A minibinder for a YcgL domain, one change at a time

The surface this binder covered, on a YcgL domain-containing protein from Pseudoalteromonas, centred on a long loop carrying prolines, a phenylalanine and an arginine. Neighbouring strands and helices added a largely polar flank. The binder was a 65-residue miniprotein that met this surface with two helices. Every structure and binding outcome here was computed, and none was measured.

Target sequence: MIPRNKCLELGLPEPNDCQKESNYVLSVISQGLTINTNMARYIGIDDLQDVVCAIKRKGYLFTVEDKEAECPSTGRLTPFPIMVLSMTDEQQALYKNEESRKES

Starting binder: SKLRVSKAEGLRLADAFLDFAIDHDPNVDERWALGYLKESFAKRSFRVVRRRFLLRLREYRRRNN

Backbone model:
Amino acid sequence: MIPRNKCLELGLPEPNDCQKESNYVLSVISQGLTINTNMARYIGIDDLQDVVCAIKRKGYLFTVEDKEAECPSTGRLTPFPIMVLSMTDEQQALYKNEESRKES
Amino acid sequence: SKLRVSKAEGLRLADAFLDFAIDHDPNVDERWALGYLKESFAKRSFRVVRRRFLLRLREYRRRNN
């Protein structure tokens, strides 16, 4: 279960009740926000790579980069690059078109 | 993508990661830490980093007993 309070601490949207991790992460990046391994682990997503695989299987386009990032709890940089997920404006537009199509 | 590193670099990163994990929580949670390493490193590099990390973690715990 993704904790609501920790998401709000990071400036991320509130999760739905019992929301799947892949759907939550997709909702975050489709809004133009980014999420990285440190943020994901802070909110209880223990394997962001599994989330990446799940989103790819759904056929959505998004961006994965490796960057050094601060840990939300300590402010310290990770000692090695970590995964950062995002969507470009074009990728966000494609996501929104696909969601509109599903609603018919 | 998952990181691939030389043995020497893996040892250095394991030591640095222990410092990072201690800053996160001085009572280092092995499951959390190993999950982090598993997510970050390719399989062969993970084995090197994990072995060194666990060795250094045991030394840390012994000194801070």

Each mutant was compared with the reference, meaning the best design so far, initially the starting binder.

Changing binder histidine 24 to alanine was predicted to gain a great deal of affinity. In the first helix, His24 had hydrogen-bonded to target Ser73, whereas alanine only grazed Cys71, Ser73 and Thr74. Binder Phe20 now reached target Arg76, and binder Glu39 traded its bonds to target Arg41 and Leu48 for contacts with Thr37 and Met83. The smaller side chain may have let the binder settle differently. This mutant became the reference.

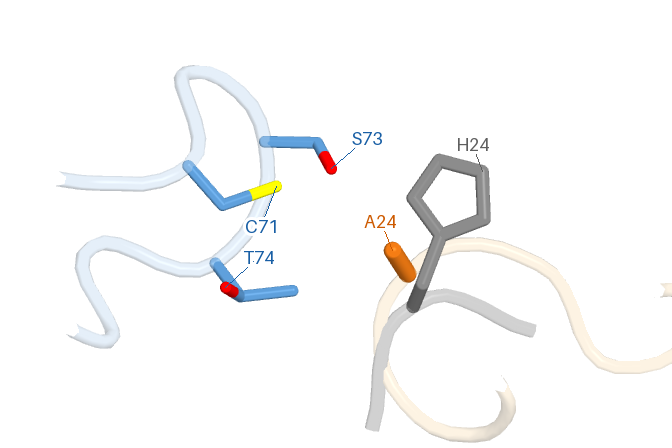
Histidine 24 to alanine near target Cys71, Ser73 and Thr74, with the old side chain gray, the new one orange and target residues blue. In every panel, a dashed line is a polar contact in that particular model; the text follows the consensus of the predictions, so the two can differ.

The computed effect of alanine 16 to serine was a large reduction in binding. Ala16, in the first helix, had rested against target Pro79, and the mutant could not be placed reliably. A hydroxyl probably suited that nonpolar contact poorly.

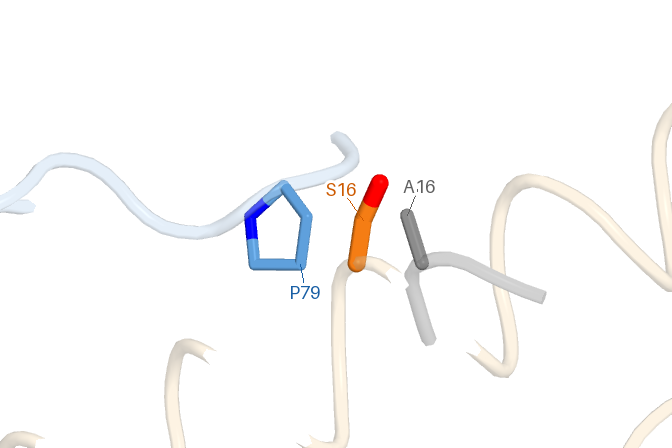
Alanine 16 to serine beside target Pro79.

Changing phenylalanine 41 to glutamine did essentially nothing to predicted binding. This binder loop residue had leaned on target Phe80, and glutamine found no lasting partner, so the aromatic contact appeared dispensable. The reference kept Phe41.

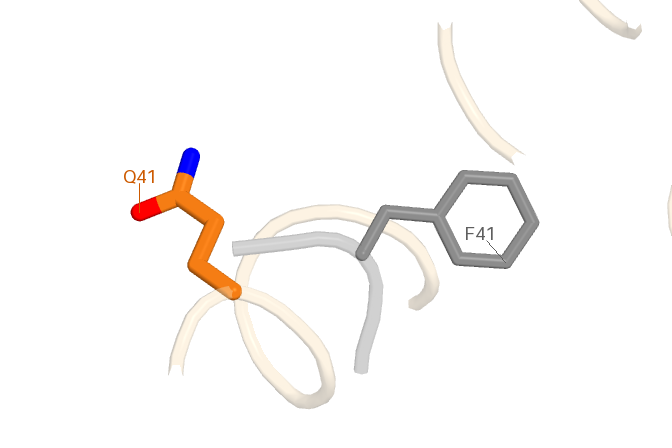
Phenylalanine 41 to glutamine, with the old binder laid onto the new pose.

With tyrosine 36 changed to leucine, modelled binding stayed level. From the second helix, Tyr36 had touched target Thr37 and Ile82 and hydrogen-bonded to Asn38. Leucine lay against Thr37 and Asn38, while binder Trp32 bonded to Asn38 and binder Glu39 regained its salt bridge to target Arg41. Those shifts may have compensated, but the change was not kept.

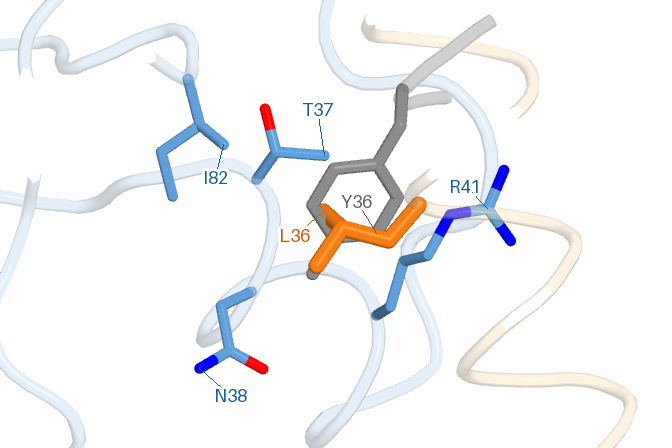
Tyrosine 36 to leucine among target Thr37, Asn38, Arg41 and Ile82.

Serine 40 to tyrosine gave what was predicted to be a far poorer binder. Ser40, in the second helix, had nestled against target Phe80 and hydrogen-bonded to the backbone of Pro81. The mutant had no dependable placement, suggesting too little room for a large ring.

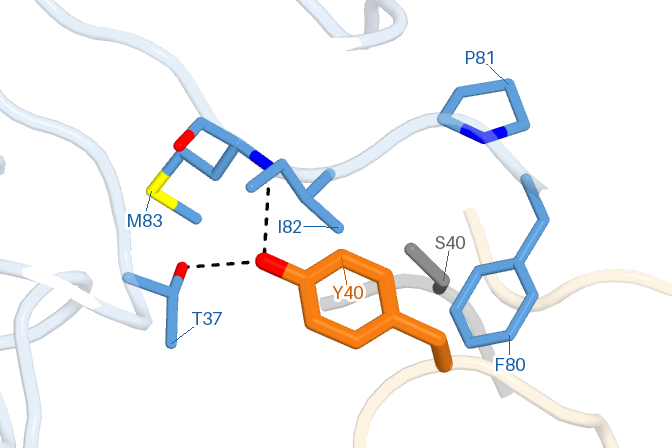
Serine 40 to tyrosine near target Phe80, Pro81, Ile82 and Met83.

The prediction for aspartate 23 to histidine was a large loss. Asp23, in the first helix, had formed a salt bridge with target Arg76. Histidine still touched the arginine but lacked the negative charge to pair with it, a likely cause. Binder Tyr36 also lost hold of target Thr37 and Asn38.

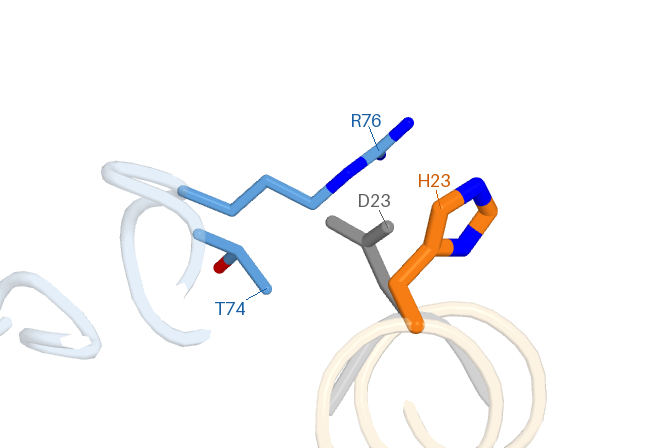
Aspartate 23 to histidine near target Thr74 and Arg76, with the old binder laid onto the new pose.

The phenylalanine 41 to leucine mutant was predicted to lose much of its affinity. Where the ring had met target Phe80, leucine yielded no trustworthy complex. Since glutamine had been tolerated here, the contacts did not explain this result.

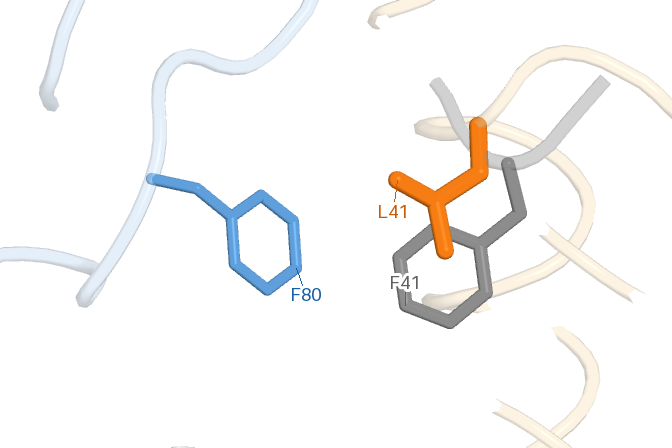
Phenylalanine 41 to leucine beside target Phe80.

The modelled effect of aspartate 23 to valine was a steep reduction in binding. Valine could not form the salt bridge to target Arg76, and its branched side chain is a modest helix former. Either could have contributed to the binder's uncertain placement.

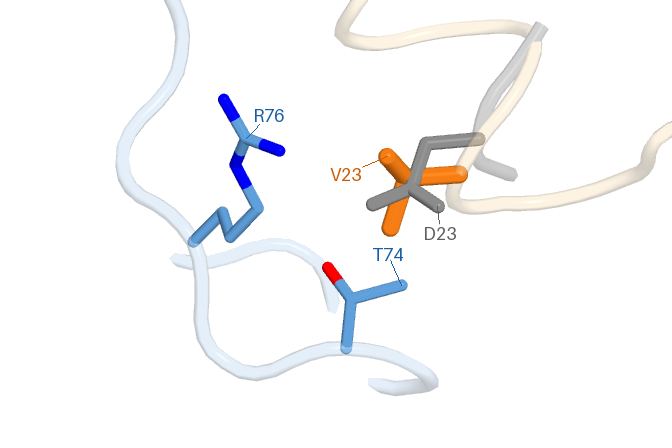
Aspartate 23 to valine near target Thr74 and Arg76.

Changing aspartate 19 to asparagine sharply reduced predicted binding. Asp19, in the first helix, had only brushed target Arg76, yet the mutant found no convincing fit. Asparagine keeps the shape and removes the charge, so longer-range attraction may have mattered, though direct contacts offered little explanation.

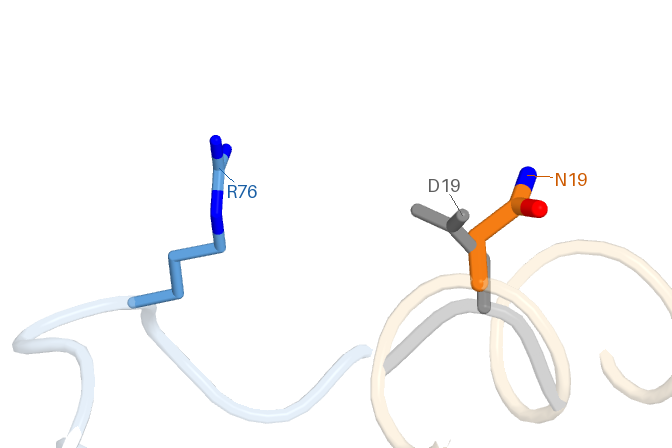
Aspartate 19 to asparagine beside target Arg76.

With aspartate 23 changed to glutamate, computed binding fell a long way. The negative charge remained, but the complex was no longer well defined. Taken with histidine and valine, this suggested that pairing with target Arg76 depended on aspartate's short reach as well as its charge.

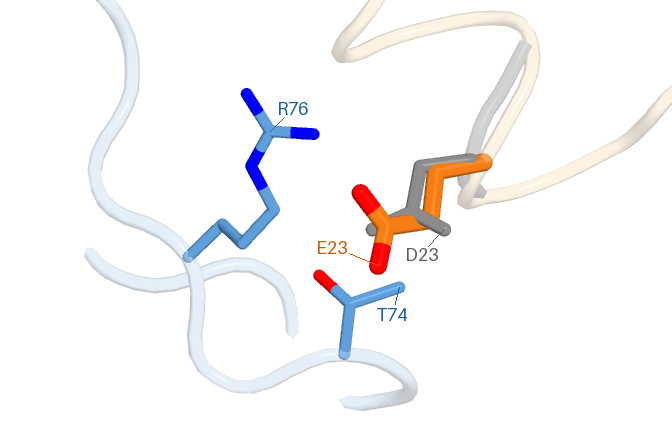
Aspartate 23 to glutamate near target Thr74 and Arg76, with the mutant laid onto the earlier design's pose.

Arginine 31 to proline made a much poorer binder in the prediction. Arg31, in the second helix, had formed a salt bridge with target Asp46, while proline made no consistent contact. Lacking a backbone amide hydrogen, proline may also have disturbed the helix.

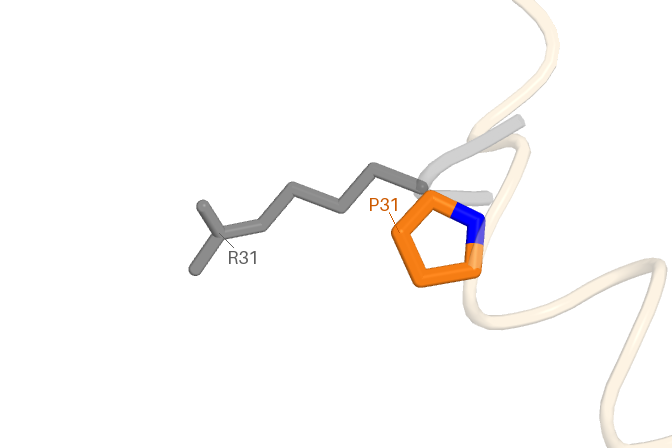
Arginine 31 to proline, with the old binder laid onto the new pose.

The computed verdict on glutamate 39 to arginine was a heavy loss. Glu39, in the second helix, had lain against target Thr37 and Met83, hydrogen-bonding to the threonine and to the methionine's backbone. Arginine, longer and positive, probably could not replace this hydrogen-bond acceptor, and no reliable arrangement emerged.

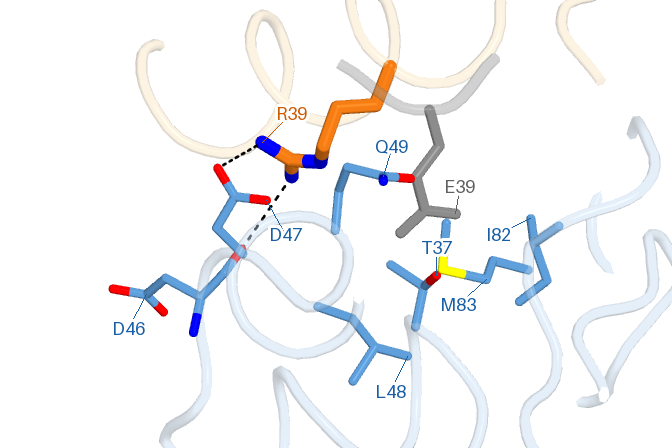
Glutamate 39 to arginine among target Thr37, Asp46, Asp47, Gln49 and Met83.

The glutamate 39 to histidine mutant was predicted to gain substantially in affinity. Histidine gave up glutamate's hydrogen bonds but stayed against target Met83, and it now touched and hydrogen-bonded to target Asp66. A ring able to donate a hydrogen bond plausibly suited this pairing of an acid and a nonpolar neighbour. The mutant, carrying Ala24 and His39, became the reference.

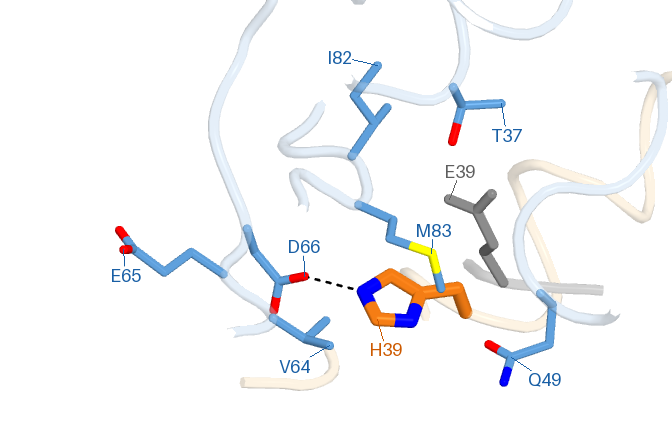
Glutamate 39 to histidine among target Thr37, Gln49, Asp66 and Met83.

The predicted effect of leucine 13 to alanine was a large drop in binding. Leu13, in the first helix, had scarcely reached target Pro79, so its contacts did not account for the mutant's doubtful placement. It may have supported the binder's own fold.

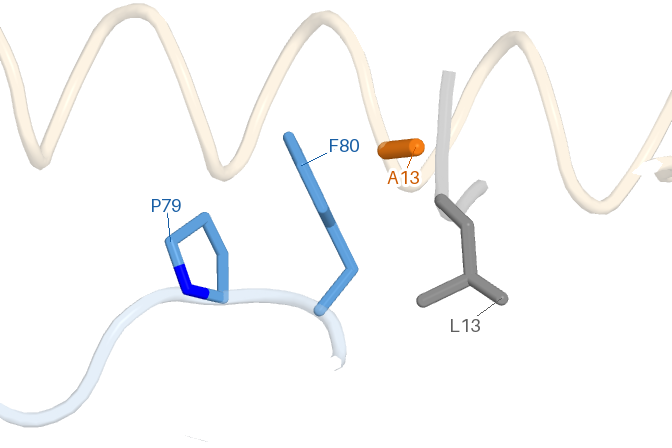
Leucine 13 to alanine near target Pro79 and Phe80.

Changing glycine 35 to glutamine made almost no difference to modelled binding. Gly35, in the second helix, had skimmed target Thr37 and Arg41. Glutamine reached target Asp46 and Asp47, but a backbone hydrogen bond between binder Trp32 and target Arg41 disappeared, perhaps cancelling any benefit. The reference kept glycine.

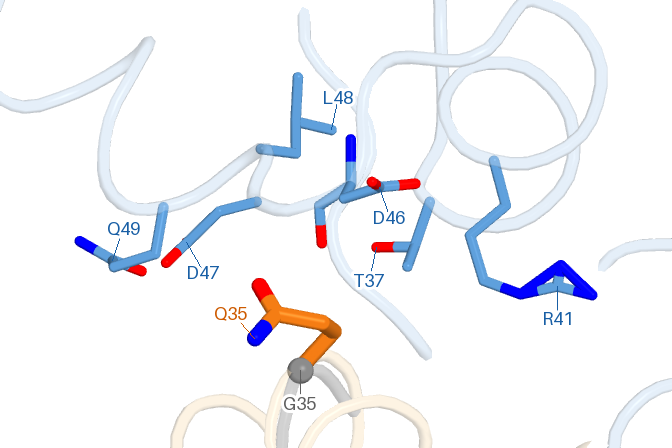
Glycine 35 to glutamine among target Thr37, Arg41, Asp46 and Asp47.

With tyrosine 36 changed to tryptophan, predicted binding fell sharply. In this reference, Tyr36 had touched target Thr37, Arg41, Phe80 and Ile82 and hydrogen-bonded to Asn38. Tryptophan met Asn38, Thr78 and Ile82 without that bond, and binder Trp32 and His39 also lost contacts. The larger ring seemed to displace its neighbours.

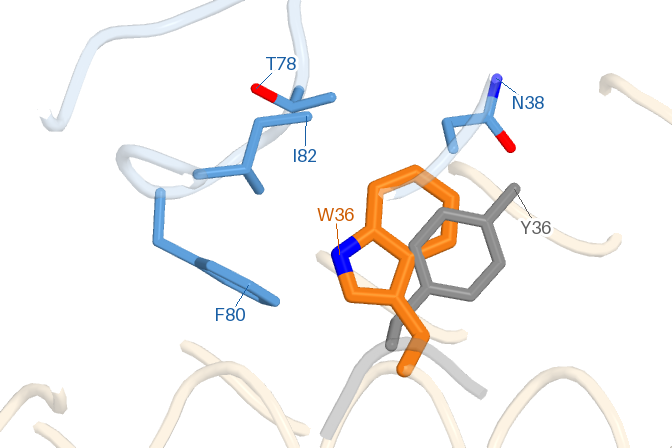
Tyrosine 36 to tryptophan near target Asn38, Thr78, Phe80 and Ile82, with the old binder laid onto the new pose.

Histidine 39 to asparagine produced a poorer binder in the model. Asparagine rested on target Gln49 and left Asp66 and Met83 behind. Although it too can donate hydrogen bonds, it apparently lacked the ring's reach and packing surface, and His39 stayed.

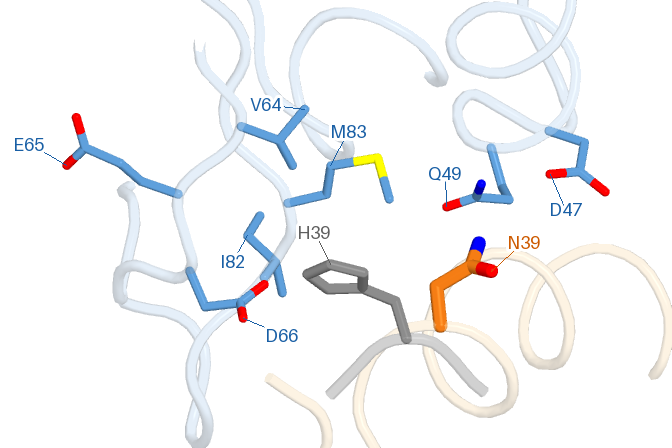
Histidine 39 to asparagine among target Gln49, Asp66, Ile82 and Met83.

The best design overall combined histidine 24 to alanine with glutamate 39 to histidine. It was predicted to bind far better than the start, with a confidently modelled interface.

Final binder: SKLRVSKAEGLRLADAFLDFAIDADPNVDERWALGYLKHSFAKRSFRVVRRRFLLRLREYRRRNN

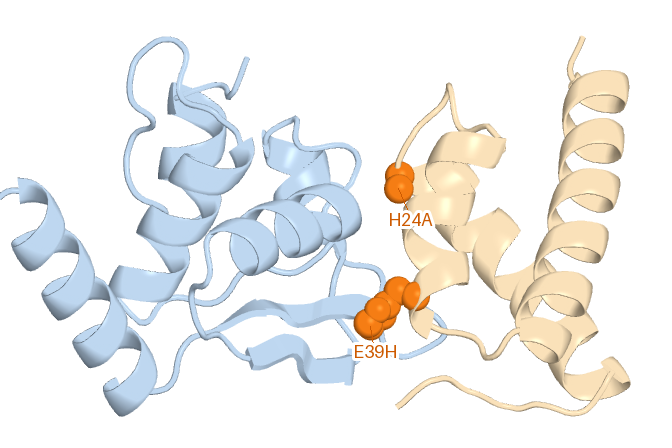
The final complex, with the target pale blue, the binder pale orange and the changed side chains as orange spheres.

For this target, the predictions favored a nonpolar cover over the loop around Pro79 and Phe80. Binder Ala16, Phe17, Phe20, Leu37 and Phe41 supplied it, though the middle three were never varied. Around that cover they favored a small alanine at binder position 24, aspartate at 19 and 23 facing target Arg76, serine at 40 against the target backbone, and histidine at 39 spanning target Asp66 and Met83. Position 36 accepted tyrosine or leucine, and positions 35 and 41 tolerated glutamine.

They disfavored bulkier rings at binder positions 36 and 40, a hydroxyl at 16, arginine or asparagine at 39, proline at 31, leucine at 41 and trimming Leu13. Even conservative replacements of the aspartates facing target Arg76 carried a large predicted cost.